# Shaping a nanobody against an opine dehydrogenase domain

The surface covered by this nanobody is a patch of helices and flanking loops on a bacterial opine dehydrogenase domain-containing protein. It sets charged side chains beside a low, nonpolar stretch of alanines. None of these binders has been made or assayed, and all structures and binding effects are predictions.

Target: MNPIVHPPGVLLNAGRVERSRGEFYFYEEGVTPGVVKVIEGLDRERLALGAAYGIALTPVAEGFAKAGFGPRGDLWSVINGSRMLTALRAPGQLDTRWLTEDIPYGLATWTALAEKIGVEMPVARSLIALGSALLGRDFEAERRDLRALGIDNLPVESLARYLETGGKE

Starting nanobody: QVQLQESGGGLVQAGGSLRLSCAASGSISSKALWTWYRQAPGKQREWVATMVDDEAIVYASSVEGRFTLSRDNAKNTVYLQMNSLKPEDTAVYYCNLYQGPLDYWGQGTQVTVSS

Numbering is sequential along each chain, not by an antibody scheme. One helical stretch of the target presents Gly41, Arg44, Glu45, Ala48, Ala51 and Ala52, and another part of the site runs from Ile117 to Val123. All substitutions are in the binder, and each mutant is built on and compared with the incumbent, the best design so far.

## 1. Positions 98 and 100

With tryptophan in place of Tyr98 and leucine in place of Gly100, predicted binding is weaker. In the incumbent, CDR3's Tyr98 lies against target Gly41, Arg44 and Glu45 and hydrogen-bonds to Glu45, while Gly100 grazes target Pro122. The mutant has no reliable placement, so its contacts are unknown, but losing the tyrosine hydroxyl may contribute.

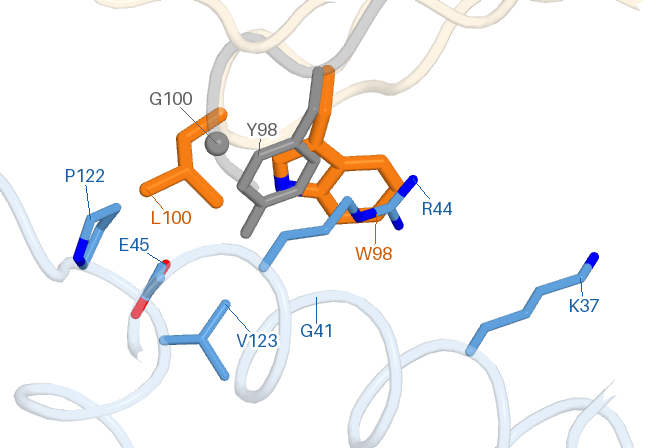
Trp98 and Leu100 overlaid on the incumbent's pose near target Arg44, Glu45 and Pro122, with old side chains gray, new ones orange and target residues blue. In every panel, a dashed line is a polar contact in that particular model; the description keeps to bonds found in a majority of the models.

## 2. Positions 56 and 102

A mutant with threonine in place of Ala56 and lysine in place of Leu102 scores below the incumbent. Binder Ala56 rests on target Ala51, and Leu102 makes no lasting contact. The new binding geometry is uncertain, though branched threonine may fit the helix surface poorly.

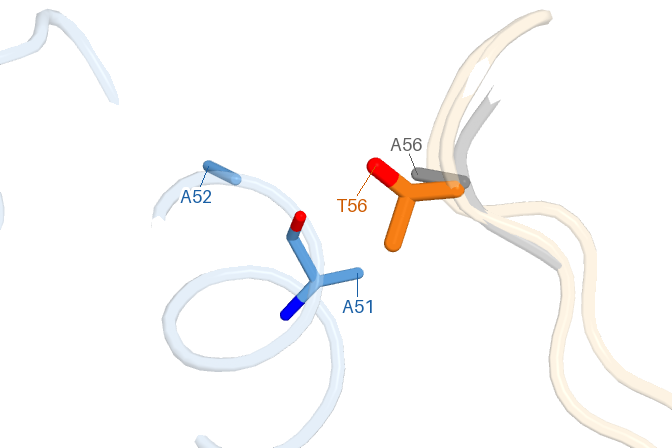
Threonine in place of binder Ala56, overlaid near target Ala51 and Ala52.

## 3. Positions 52 and 100

Tyrosine in place of Val52, with tryptophan in place of Gly100, is predicted to destabilize the complex. Val52 in CDR2 covers target Ala48 and Ala51, a match of small nonpolar groups. No convincing arrangement emerges, perhaps because a ring crowds those alanines or, at position 100, target Pro122.

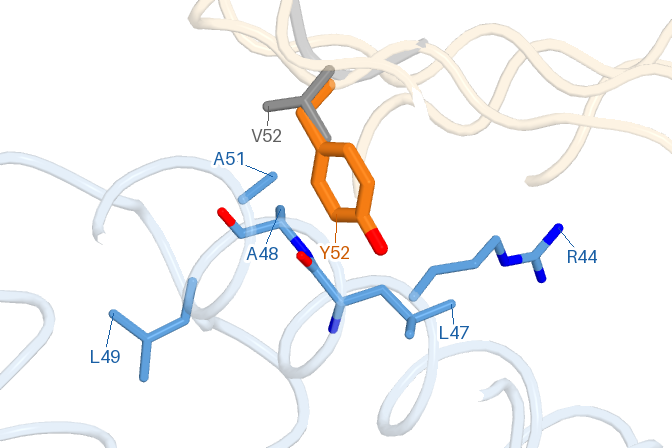
Tyrosine in place of Val52, overlaid near target Ala48 and Ala51.

## 4. Positions 31 and 98

The modelled interaction gets weaker with leucine in place of Lys31 and phenylalanine in place of Tyr98. Lys31 in CDR1 hydrogen-bonds to the backbone of target Gly118 and leans on Glu120. Neither new side chain can donate a hydrogen bond, which may be why this mutant finds no clear position.

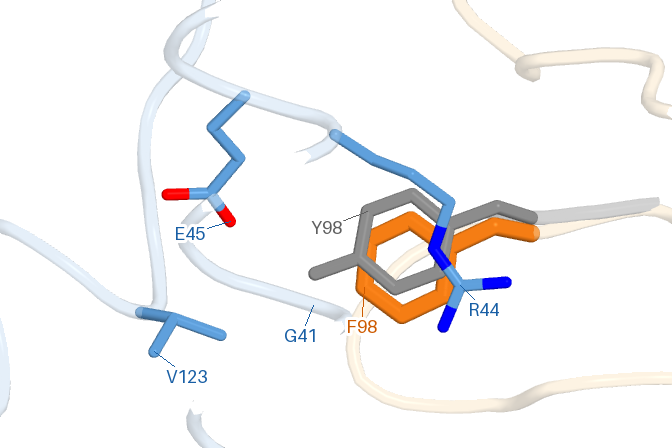
Phenylalanine in place of Tyr98, overlaid near target Gly41, Arg44 and Glu45.

## 5. Positions 98 and 101

Carrying leucine in place of Tyr98 and valine in place of Pro101, this mutant is expected to be a weaker binder. Leucine lacks the ring and hydroxyl that meet target Glu45, while Pro101 only brushes target Pro122 and Val123. The mutant's contacts are unresolved, and the pairing cannot separate the two effects.

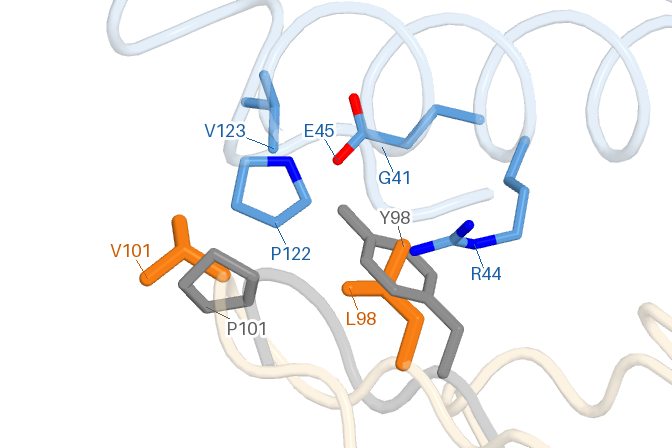
The substituted Leu98 and Val101 with target Arg44, Glu45, Pro122 and Val123.

## 6. Positions 52 and 96

With tryptophan in place of Val52 and tyrosine in place of Asn96, the design scores below the incumbent. Asn96 hydrogen-bonds to target Arg44, and Val52 sits on the nearby alanines. Large rings may hold the binder off this helix, although no dependable structure shows it.

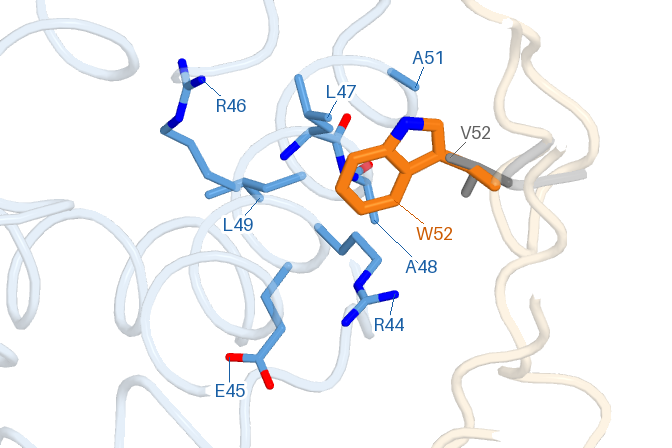
Tryptophan in place of Val52, overlaid near target Arg44, Ala48 and Ala51.

## 7. Positions 33 and 98

Arginine in place of Leu33 and leucine in place of Tyr98 give weaker predicted binding. Leu33 contacts target Arg44 and Ala48, so arginine could bring like charges together. The tyrosine's hydroxyl is also gone, and the mutant cannot be placed with confidence.

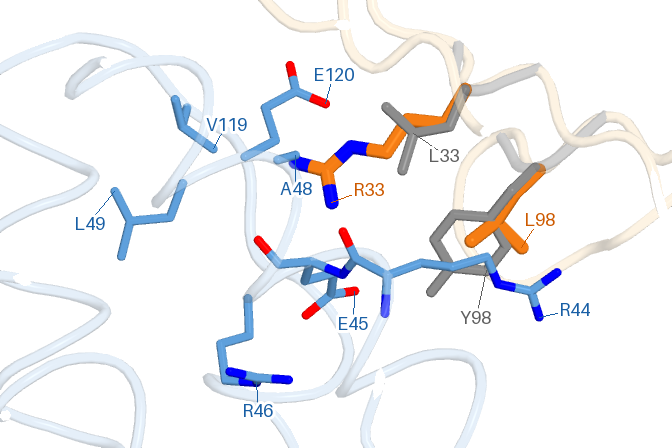
The substituted Arg33 and Leu98, overlaid near target Arg44, Glu45 and Ala48.

## 8. Positions 33 and 57

Isoleucine in place of Leu33, with threonine in place of Ile57, is predicted to stabilize the complex. Ile33 keeps the contact with target Ala48 but loses Arg44, and neither residue at position 57 touches the target steadily. These contacts do not explain the gain. Both substitutions enter the new incumbent.

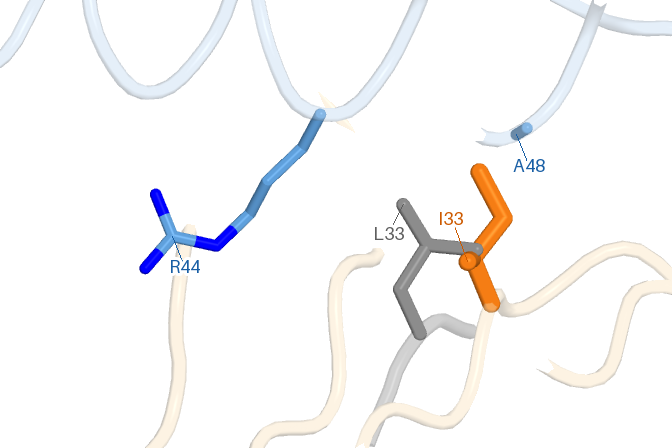
Isoleucine in place of Leu33, with target Arg44 and Ala48.

## 9. Positions 98 and 100

With phenylalanine in place of Tyr98 and arginine in place of Gly100, predicted binding is far weaker. In this incumbent, Tyr98 hydrogen-bonds to both target Glu45 and the Gly41 backbone. The mutant's placement is unreliable, possibly through losing those bonds or adding bulk beside target Pro122.

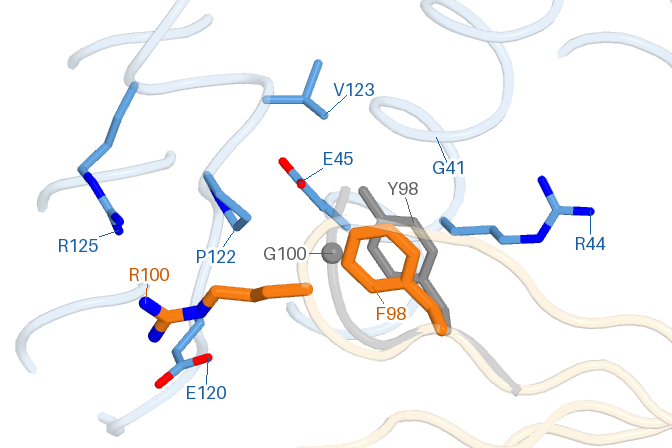
The substituted Phe98 and Arg100, overlaid near target Gly41, Glu45 and Pro122.

## 10. Positions 31 and 58

Tyrosine in place of both Lys31 and Val58 makes the modelled interaction much weaker. Val58 nestles against target Ala51, Gly54 and Ala56, where a ring may not fit. The lysine that bonds to target Gly118 is lost too, and no trustworthy new contacts emerge.

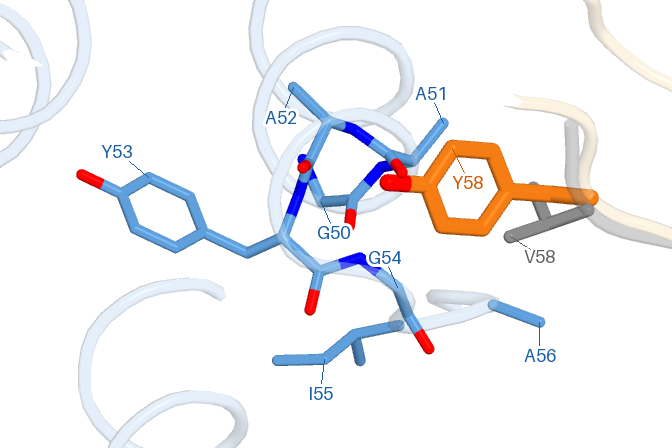
Tyrosine in place of Val58, overlaid near target Ala51, Gly54 and Ala56.

## 11. Positions 100 and 103

A mutant with serine in place of Gly100 and asparagine in place of Asp103 scores far below the incumbent. Asp103 forms a salt bridge with target Arg44, and asparagine keeps its shape without its charge. That could explain the poorly defined complex, but serine near target Pro122 may also matter.

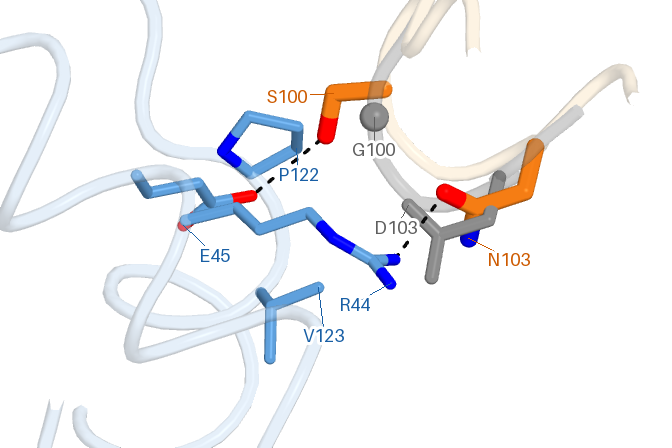
The substituted Ser100 and Asn103 with target Arg44 and Pro122.

## 12. Positions 56 and 103

Isoleucine in place of Ala56 and glycine in place of Asp103 are predicted to destabilize the complex greatly. Glycine cannot pair with target Arg44, and isoleucine may crowd target Ala51 and Ala52, which the binder's alanine only skims. Where this mutant would sit is unclear.

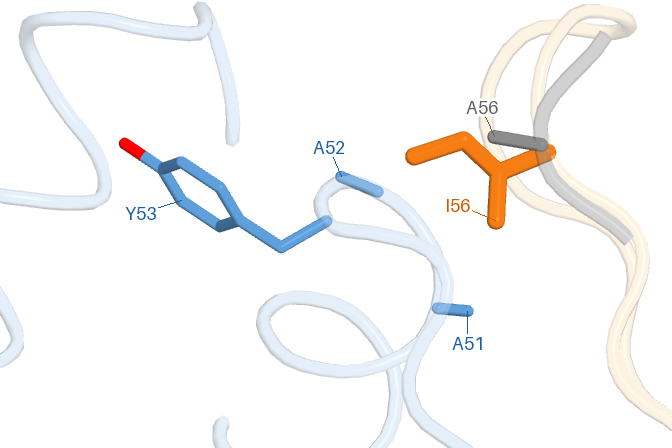
Isoleucine in place of binder Ala56, overlaid near target Ala51 and Ala52.

## 13. Positions 53 and 58

With asparagine in place of Asp53 and alanine in place of Val58, the nanobody is expected to be a much stronger binder. Asp53 has no stable target partner, whereas Asn53 hydrogen-bonds to the backbone of target Gly118. Unlike a carboxylate, an amide can donate to a backbone carbonyl. Ala58 retains target Ala51 and Ala56 while giving up Gly54, and may allow a closer fit. Either substitution could drive the gain, and both carry forward.

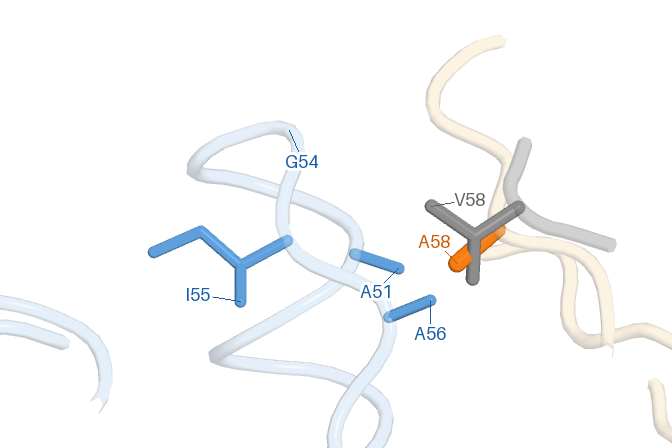
Alanine in place of Val58, with target Ala51, Gly54 and Ala56.

## 14. Positions 58 and 103

Methionine in place of Ala58 and glutamate in place of Asp103 leave predicted binding far weaker. The complex is too uncertain to read. Methionine may overfill the space by target Ala51 and Ala56, and glutamate, though still negative, may be too long to pair well with target Arg44.

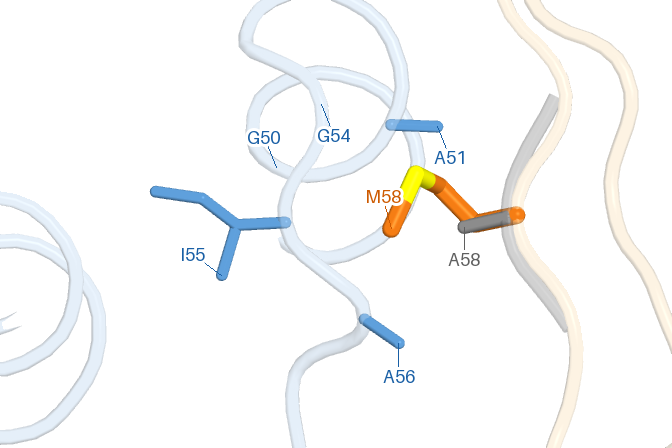
Methionine in place of Ala58, overlaid near target Ala51 and Ala56.

## 15. Positions 57 and 100

With valine in place of Thr57 and aspartate in place of Gly100, the mutant scores far below the incumbent. The old residues only graze target Ala51 and Pro122, respectively, and the new ones cannot be located reliably, so contacts explain little. CDR3 may need glycine's backbone freedom.

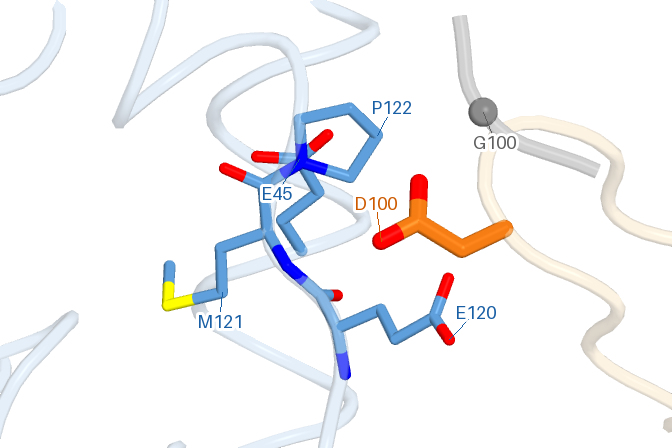
Aspartate in place of Gly100, with target Glu45, Glu120 and Pro122.

## 16. Positions 56 and 101

With glycine in place of Ala56 and valine in place of Pro101, the modelled interaction gets stronger. Val101 settles against target Pro122 and Val123, which proline only brushes, while Gly56 still skims target Ala51 and Ala52. Elsewhere, binder Thr50 gains contact with target Ala51, Val52 reaches target Val119, and Thr57 forms a backbone-to-backbone hydrogen bond with Ala51. The binder may be seating more closely, and both substitutions are kept. Valine's presence here suggests that Leu98 is the liability in mutant 5.

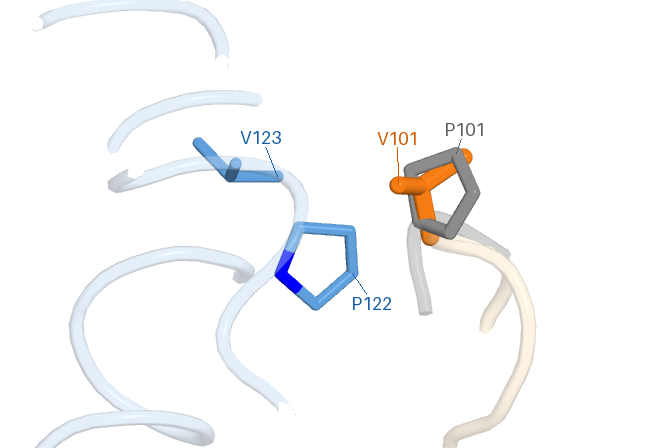
Valine in place of Pro101, with target Pro122 and Val123.

## What the target wants from a binder

Mutant 16 is the best design overall, with far stronger predicted binding than the start. It carries Ile33, Asn53, Gly56, Thr57, Ala58 and Val101.

Final nanobody: QVQLQESGGGLVQAGGSLRLSCAASGSISSKAIWTWYRQAPGKQREWVATMVNDEGTAYASSVEGRFTLSRDNAKNTVYLQMNSLKPEDTAVYYCNLYQGVLDYWGQGTQVTVSS

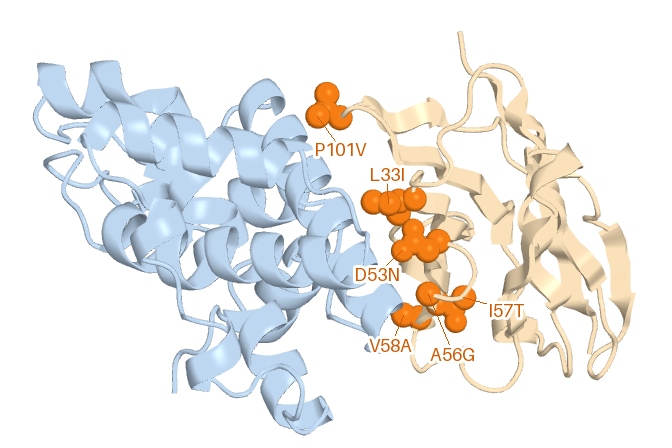
The final complex, with the target pale blue, the binder pale orange and side chains that differ from the start as orange spheres.

At the charged end of the site, the predictions favor Tyr98, bonding to target Gly41 and Glu45, and a short acid, Asp103, against target Arg44, supported by binder Tyr37 and Asn96. Over the target's alanines they favor compact residues at binder positions 33, 50, 52, 56 and 58. The target backbone around Gly118 suits hydrogen-bond donors, here Lys31 and Asn53. Nonpolar groups cover the prolines: Val101 on target Pro122, and framework Trp47 on target Pro59.

The predictions disfavor enlarging binder positions 52, 56 or 58, and replacing Tyr98, Gly100 or Asp103. Because every mutant pairs two substitutions, these single-position preferences remain inferences.